Reviewing a nanobody against a Bacteroidales HNH endonuclease

The target is an HNH endonuclease from Bacteroidales, possibly one domain of it: MAKFTGTKDEFIDLFGATLLTNAVKYYTRSIRKAGQCSHCGRQTELQAAHIKDTPGRIDIARDILERHYSTGGDTVEVDMQEFLERFYEAHLPLESHFIPLCDSCHKSYDIGAVRYRRPAGSNPFGRFGMPQKNRD

The starting nanobody is: QVQLVESGGGLVQAGGSLRLSCAASGSFFVPLETGWYRQAPGKQREVVATSLLAVSIYYADSVKGRFTISRDNDKNTVDLQMNNLKPEDTADYYCRAELLDLGDGVYDYWGQGTQVTVSS

Co-folded model of the target and the binder:
């Protein structure tokens, strides 16, 4: 079973651009199927646009490491299967983290040319993101 | 090279139980979605049960309440407990796994199948 021991920064440096990116791409595969763009309504293949005001995958990963894997100081000991389970759960419901947009609307959203309201009932800090004492 | 090997199939009378097991061997980082599919003679393969990281579990309506999927991460196995079996459950049962490789993403693997026959 895959395990990691090191610092939180070492974990992120090793896995952040590879494993975690690939995991999120996998988790969002249903959003990226052909469907109706949430902004323009066009029936097309969609992208999973990350909602700007919510924690990204790196922030989520750091919080999981701190809450569940810290062994003292900055060191973590991680069962990678268990971590990926927590990481998946922290992205649920998917609509709290991603907006299904066509390519052009996604680009416009990223540069701030389009604003999109999150679906009613979204919680950007779901079960992973229970309020932190000093997040604000 | 990854291989999935099913076991536990056989002949059982209606109302009986069987436990199928699928063992994954080879080099991979983490199993993501794993599941069981079945194919009866002359029919298309259909999903029976899936588990994504033991978090999101799906059952076909025809097996809900009778079948249970479970994972053993230490043994790299995914099991299907089949209770209250019916003749219509007769099929070849196939294990499927989507396995995360560290550098290359997610790859899809199938076992060769195990036969389940339920007699009336």
């Amino acid at each position: 079973m895959a395990k990691f021991t090191g610092t939180k920064d070492e974990f992120i440096d090793l896995f952040g651009a590879t494993l975690l990116t690939n995991a999120v791409k996998y988790y969002t595969r249903s959003i990226r199927k052909a469907g109706q763009c949430s902004h323009c309504g066009r029936q097309t293949e969609l992208q999973a646009a990350h909602i700007k005001d919510t924690p990204g995958r790196i922030d989520i990963a750091r919080d999981i490491l701190e809450r569940h894997y810290s062994t003292g100081g900055d060191t973590v000991e991680v069962d990678m299967q268990e971590f990926l389970e927590r990481f998946y759960e922290a992205h649920l419901p998917l609509e709290s983290h991603f907006i299904p947009l066509c390519d052009s609307c996604h680009k416009s959203y990223d540069i701030g040319a389009v604003r999109y309201r999150r679906p009613a009932g979204s919680n950007p800090f779901g079960r992973f993101g229970m309020p932190q004492k000093n997040r604000d | 090279q990854v291989q999935l090997v099913e076991s536990g199939g056989g002949l059982v009378q209606a109302g009986g139980s069987l436990r199928l097991s699928c063992a994954a061997s080879g080099s991979f980082f983490v199993p993501l979605e794993t599941g069981w599919y079945r194919q009866a003679p002359g029919k298309q393969r259909e999903v029976v049960a899936t588990s994504l990281l033991a978090v999101s579990i799906y059952y076909a309506d025809s097996v809900k309440g009778r079948f249970t999927i479970s994972r053993d991460n230490d043994k790299n196995t995914v099991d299907l407990q089949m209770n209250n079996l019916k003749p219509e459950d007769t099929a070849d049962y196939y294990c499927r796994a989507e396995l995360l490789d560290l550098g290359d993403g997610v790859y899809d693997y199938w076992g060769q199948g195990t036969q389940v026959t339920v007699s009336s």

The site is mostly helical. Target residues Leu14, Phe15, Leu19, Met80 and Leu84 offer nonpolar surface, Tyr26, Tyr27 and Tyr88 offer aromatic rings, and Arg29, Glu85 and Glu89 add charge. All three of the binder's CDR loops reach it. Every structure and outcome here is a model's prediction, and none has been measured. Numbering is sequential along each chain and follows no antibody scheme. Each step alters the best binder so far, called the running best.

The first step is G103F, and its predicted consequence for complex formation is a gain. Binder Gly103, in CDR3, only grazes target Asn22, whereas phenylalanine rests against target Leu14 and Phe15. Covering those nonpolar side chains probably outweighs the loss of a hydrogen bond between binder Ser56 and target Tyr88. G103F is carried forward.

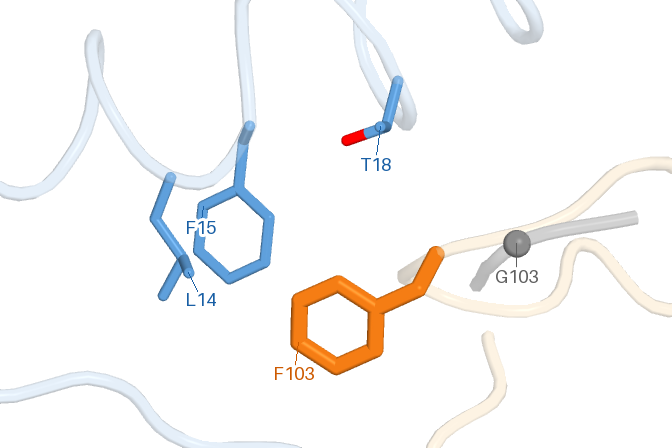
G103F, with the old residue in gray, the new side chain in orange, and target Leu14, Phe15 and Thr18 in blue. These views use one predicted model apiece and draw its polar contacts as dashes; the description keeps to bonds found in a majority of the models.

Swap in D104S and the binder is expected to bind much like the running best, which stays as it is. Binder Asp104, in CDR3, makes a backbone hydrogen bond to target Asn22, which serine hardly reaches, and framework Asn73 parts from target Gln81. Neither contact appears essential.

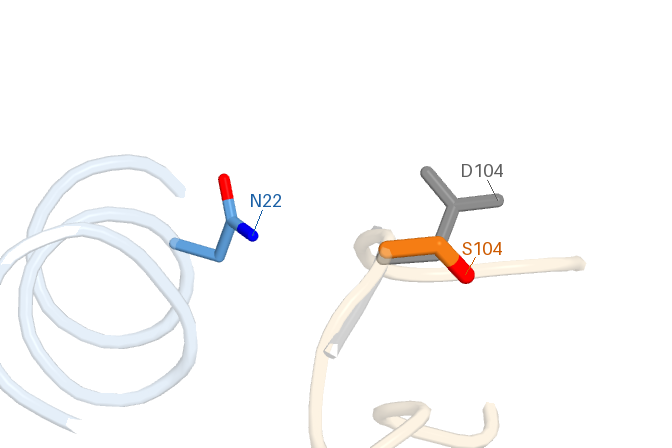
D104S beside target Asn22.

Relative to the running best, L32F is predicted to strongly disfavor complex formation, and it is dropped. Binder Leu32, in CDR1, lies against target Tyr26. With phenylalanine there, the binder cannot be placed reliably. The ring may be too bulky for the space, but there are no dependable new contacts to confirm that.

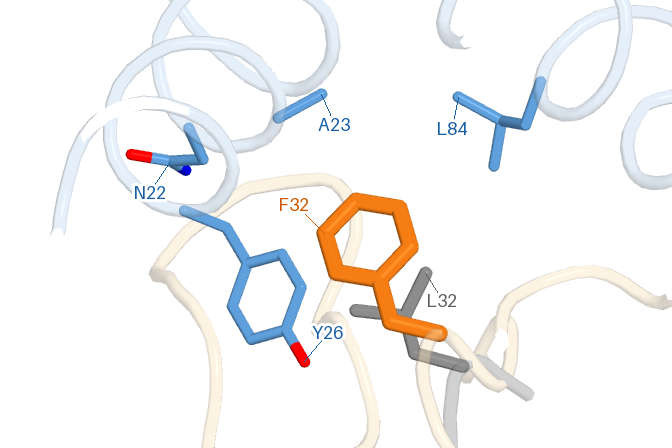
L32F with target Asn22, Ala23, Tyr26 and Leu84.

For L100F, L102I and F103Y together, the computed result is a large loss, and none is kept. In the running best, CDR3 sets Leu100 against target Leu19, Ala23 and Leu84, Leu102 against target Leu19, and Phe103 against target Leu14 and Phe15. The variant has no trustworthy placement. Its side chains remain largely hydrophobic, so shape may matter as well as chemistry, though no single replacement can be blamed.

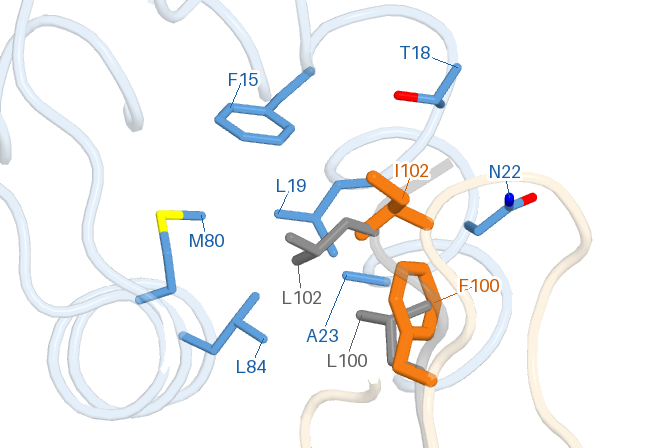
L100F and L102I with target Phe15, Thr18, Leu19, Asn22, Ala23, Met80 and Leu84.

With V55P, L102F and D104V, the nanobody ends up a weaker predicted binder, so all three are discarded. Binder Phe102 reaches beyond target Leu19 to Ala2, Phe15 and Met80, and adds backbone hydrogen bonds with target Thr18 and Leu19. In CDR2, however, Pro55 gives up valine's contacts with target Tyr88 and Glu89, and binder Leu52 leaves target Tyr26 and Tyr88. Binder Val104 also loses the bond to target Asn22. The extra CDR3 contacts apparently fail to cover these losses.

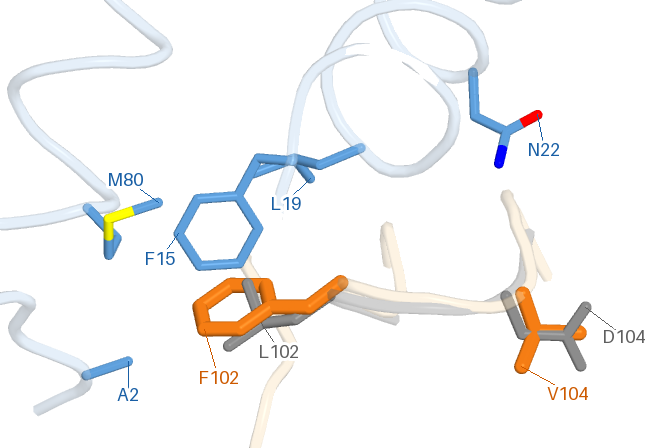
L102F and D104V with target Ala2, Phe15, Leu19, Asn22 and Met80.

In the model, A54S seems to favor complex formation, and it joins the running best. Binder Ala54, in CDR2, merely brushes target Glu85. Serine makes both a backbone and a side-chain hydrogen bond to it. A small hydroxyl is a natural partner for a carboxylate, which likely explains the gain.

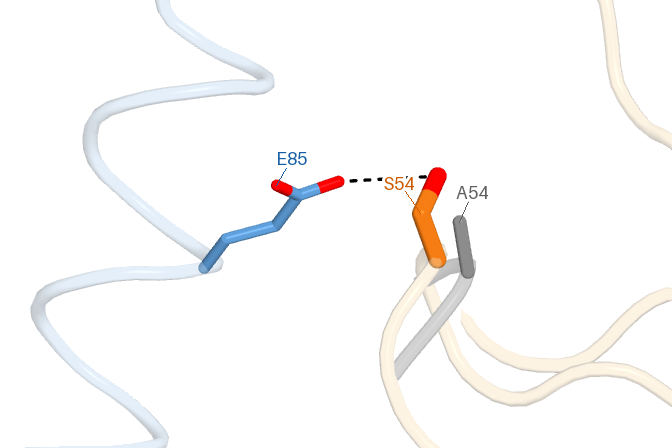
A54S beside target Glu85, with the old binder laid onto the new pose.

The step combining L53V, S56D and R96T brings a large predicted loss and is set aside. Binder Val53 keeps leucine's contacts with target Glu85 and Tyr88 and adds Leu84. Binder Asp56 hydrogen bonds to target Tyr88, where serine only skimmed target Gly129. In CDR3, Thr96 removes a positive charge near target Arg135 and bonds to target Lys133. These look helpful locally, but the binder shifts, its Ser54 loses both bonds to target Glu85, and its Val30 leaves target Gln81. That displacement may be the cost.

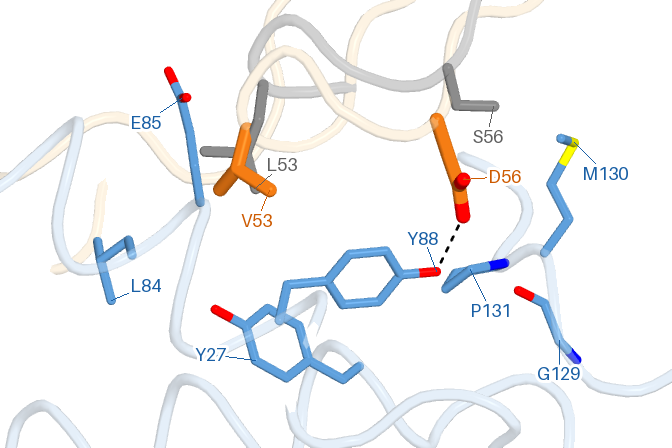
L53V and S56D with target Tyr27, Leu84, Glu85, Tyr88, Gly129, Met130 and Pro131.

Put in V55A, V106Y and D108K and the modelled binding is far weaker, so the running best stands. Binder Ala55 lacks valine's contacts with target Tyr88 and Glu89. In CDR3, Tyr106 keeps target Tyr26 and adds Lys25, while position 108 has no stable partner with either charge. The binder moves, and although its residues 53 and 54 find new contacts, Leu52 comes off target Tyr26 and Tyr88. The same loss accompanies Pro55, which suggests that Val55 helps seat CDR2, though neither step isolates it.

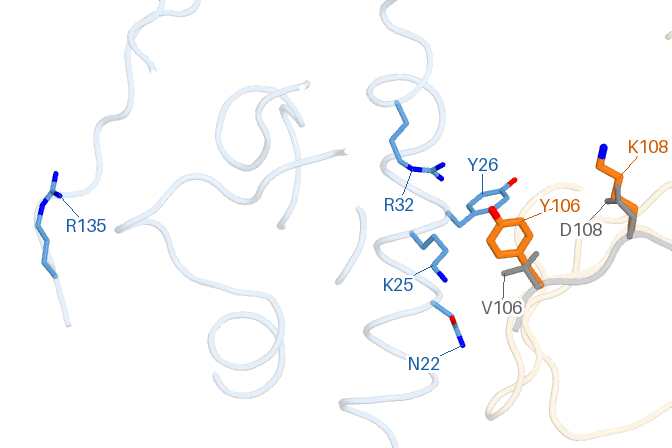
V106Y and D108K with target Asn22, Lys25, Tyr26, Arg32 and Arg135.

Against the running best, E33Y is computed to disfavor complex formation and is not retained. Binder Glu33, in CDR1, forms a salt bridge with target Arg135 at this stage. Tyrosine forfeits it and scarcely meets target Tyr26. Binder Leu53 gains target Tyr27 and Leu84, but binder Ser54 loses its bonds to target Glu85. The lost polar pairings are the likely cause.

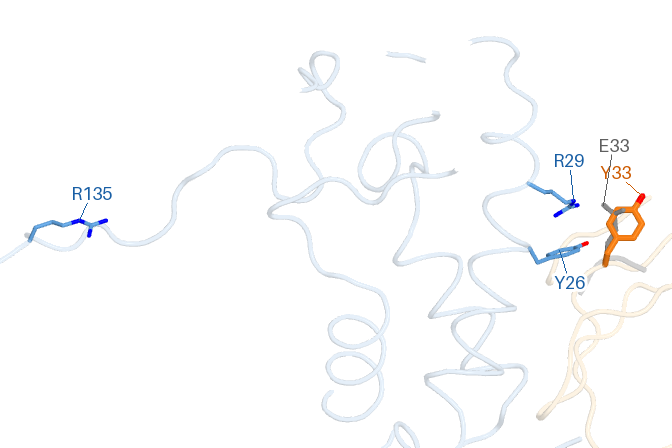
E33Y with target Tyr26, Arg29 and Arg135.

The predicted consequence of L32F, E33R and D104G is a large loss, and none goes forward. The original residues contact target Tyr26, Arg135 and Asn22 respectively, and the variant yields no reliable complex. Arginine at 33 might repel target Arg135, but L32F alone already fails in this way, so the part played by the other two is unknown.

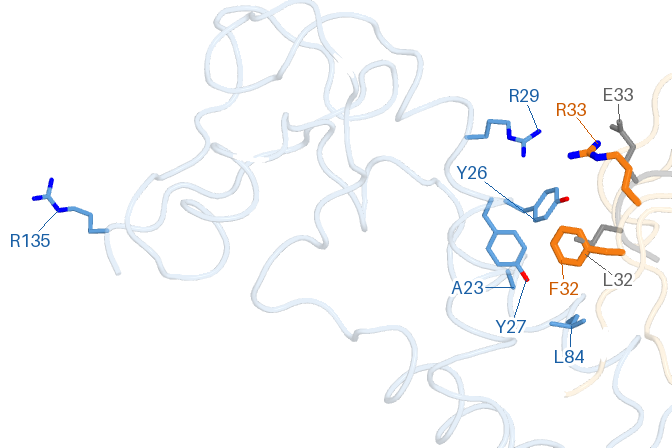
L32F and E33R with target Ala23, Tyr26, Tyr27, Arg29, Leu84 and Arg135.

Introduce S54A, S56N and F103D and the binder is expected to be much weaker, so the set is rejected. Binder Ala54 loses the hydrogen bonds to target Glu85. Binder Asp103 abandons target Leu14 and Phe15, a nonpolar surface ill suited to a charge. Both earlier gains are thus undone, and a new bond from binder Asn56 to target Tyr88, with some added packing elsewhere, seems too little to compensate.

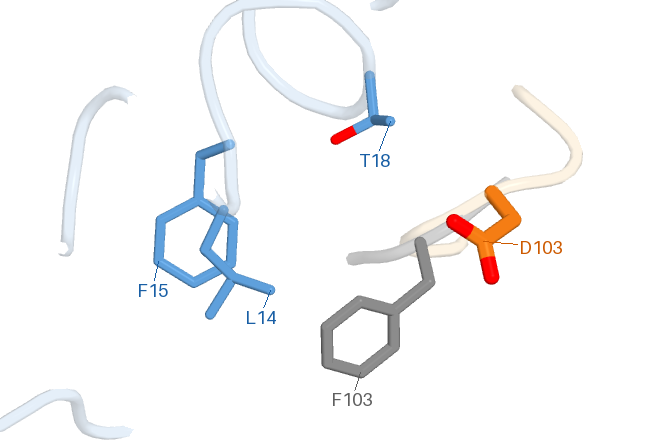
F103D with target Leu14, Phe15 and Thr18.

D101G seems to leave predicted complex formation about the same, and the running best keeps Asp101. Either residue at this CDR3 position only grazes target Leu19, so the side chain probably contributes little. Binder Leu100 and Leu102 pick up target Asn22 and Ala2 respectively, without evident benefit.

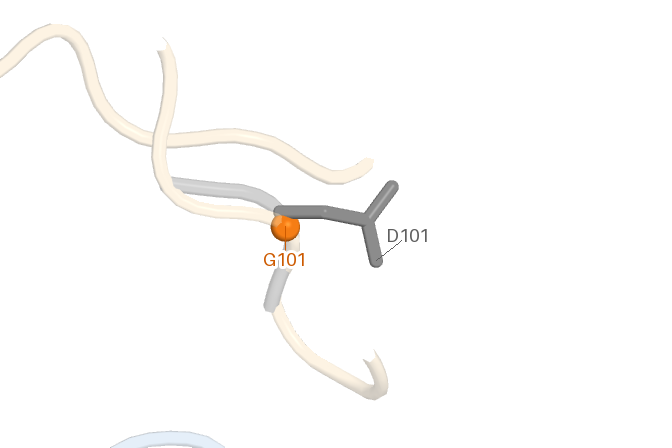
D101G, with no target residue near enough to be drawn.

For L52S, Y58N and D104S, the modelled effect is a loss, and the running best is unchanged. In CDR2, Ser52 gives up leucine's contacts with target Tyr26 and Tyr88, and Asn58 gives up tyrosine's contact with target Pro131. The binder shifts, its Ser54 trading a bond to target Glu85 for one to Glu89. Since D104S alone makes little difference, the two smaller, polar CDR2 side chains are the likelier cause.

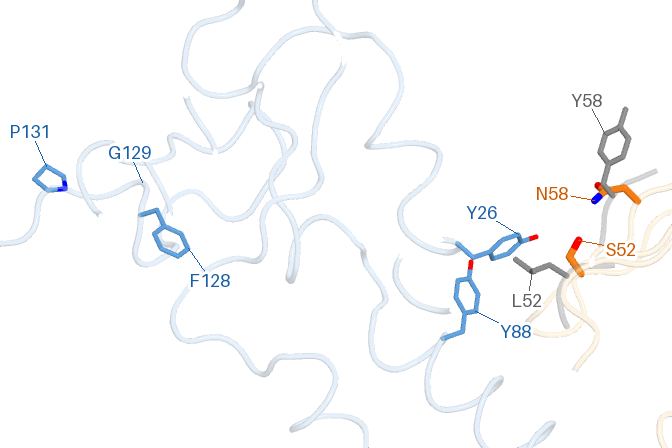
L52S and Y58N with target Tyr26, Tyr88, Phe128, Gly129 and Pro131.

Swap in F28G, L52F and D104S and the nanobody ends up a stronger predicted binder, with all three carried forward. Binder Phe52 keeps target Tyr26 and Tyr88 and adds Tyr27, although binder Leu53 leaves Tyr88. Position 28, in CDR1, has no lasting contact before or after, and Ser104 again loses the bond to target Asn22. Elsewhere CDR3 gains packing against target Ala2, Thr18 and Asn22. An aromatic ring among three tyrosines is a plausible explanation, but this step does not isolate it.

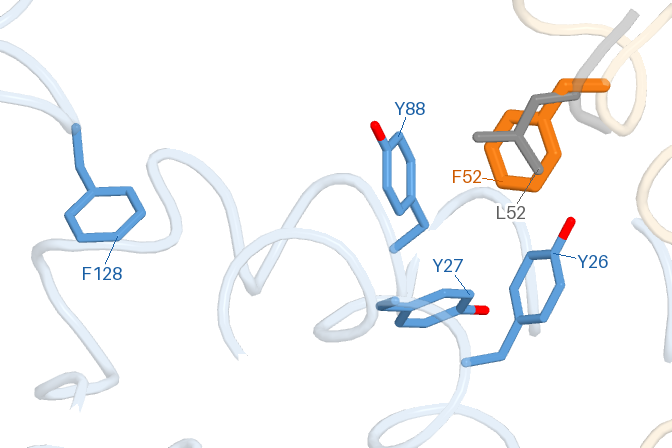
L52F with target Tyr26, Tyr27, Tyr88 and Phe128.

Relative to the running best, F52L, E98P and F103W are predicted to disfavor complex formation sharply, and they are dropped. Binder Leu52 no longer reaches target Tyr27. In CDR3, Pro98 still touches target Tyr26 but loses glutamate's hydrogen bond to it and the salt bridge with target Arg29. Binder Trp103, perhaps too large, lets go of target Leu14, Phe15 and Thr18, and the binder changes position. Any of these losses could contribute.

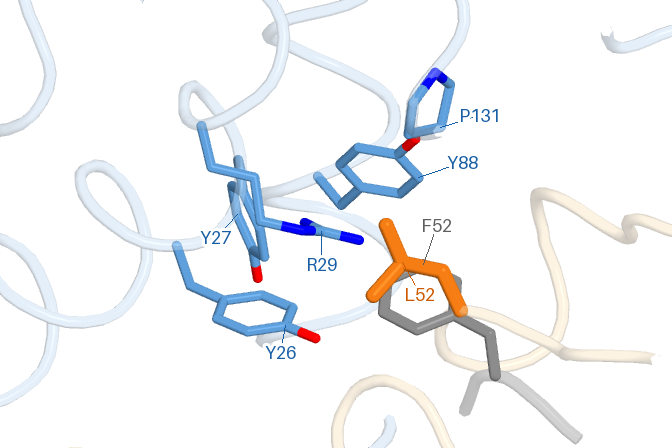
F52L with target Tyr26, Tyr27, Arg29, Tyr88 and Pro131.

The best design overall carries F28G, L52F, A54S, G103F and D104S. It is predicted to bind far better than the starting nanobody, and its interface is modelled with confidence.

Its sequence is: QVQLVESGGGLVQAGGSLRLSCAASGSGFVPLETGWYRQAPGKQREVVATSFLSVSIYYADSVKGRFTISRDNDKNTVDLQMNNLKPEDTADYYCRAELLDLFSGVYDYWGQGTQVTVSS

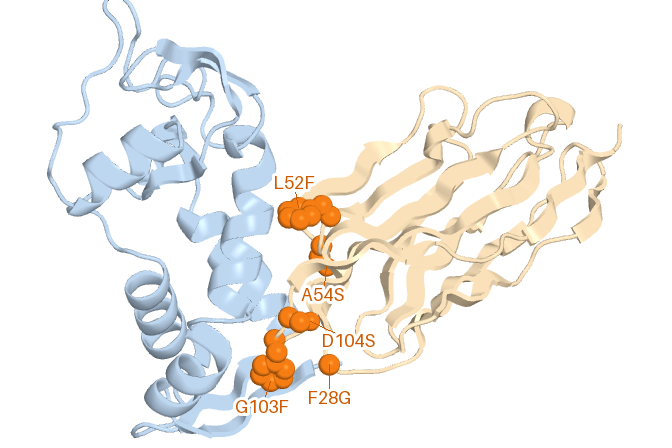
The whole final complex, with the target in pale blue, the binder in pale orange, and the side chains that differ from the start as orange spheres.

The predictions favor a binder that covers this target's nonpolar helical surface with well-fitted side chains and adds a few polar pairings. The clearest evidence, from single replacements, supports phenylalanine at 103 against target Leu14 and Phe15, serine at 54 bonding to target Glu85, leucine over phenylalanine at 32, and glutamate over tyrosine at 33.

Combined steps give less direct support for phenylalanine at 52 among the target's tyrosines, valine at 55 by target Tyr88, glutamate at 98 pairing with target Tyr26 and Arg29, and leucines at 100 and 102 over target Leu19. Binder Val30, Leu53, Asn73 and Val106 complete the modelled interface, while 101 tolerates glycine and 104 tolerates serine.

The predictions argue against a ring at 32 and, more tentatively, against a small polar residue at 52, alanine or proline at 55, proline at 98, and aspartate, tyrosine or tryptophan at 103. They also tend to disfavor new contacts gained at the price of unseating CDR2 from target Tyr26, Glu85 and Tyr88.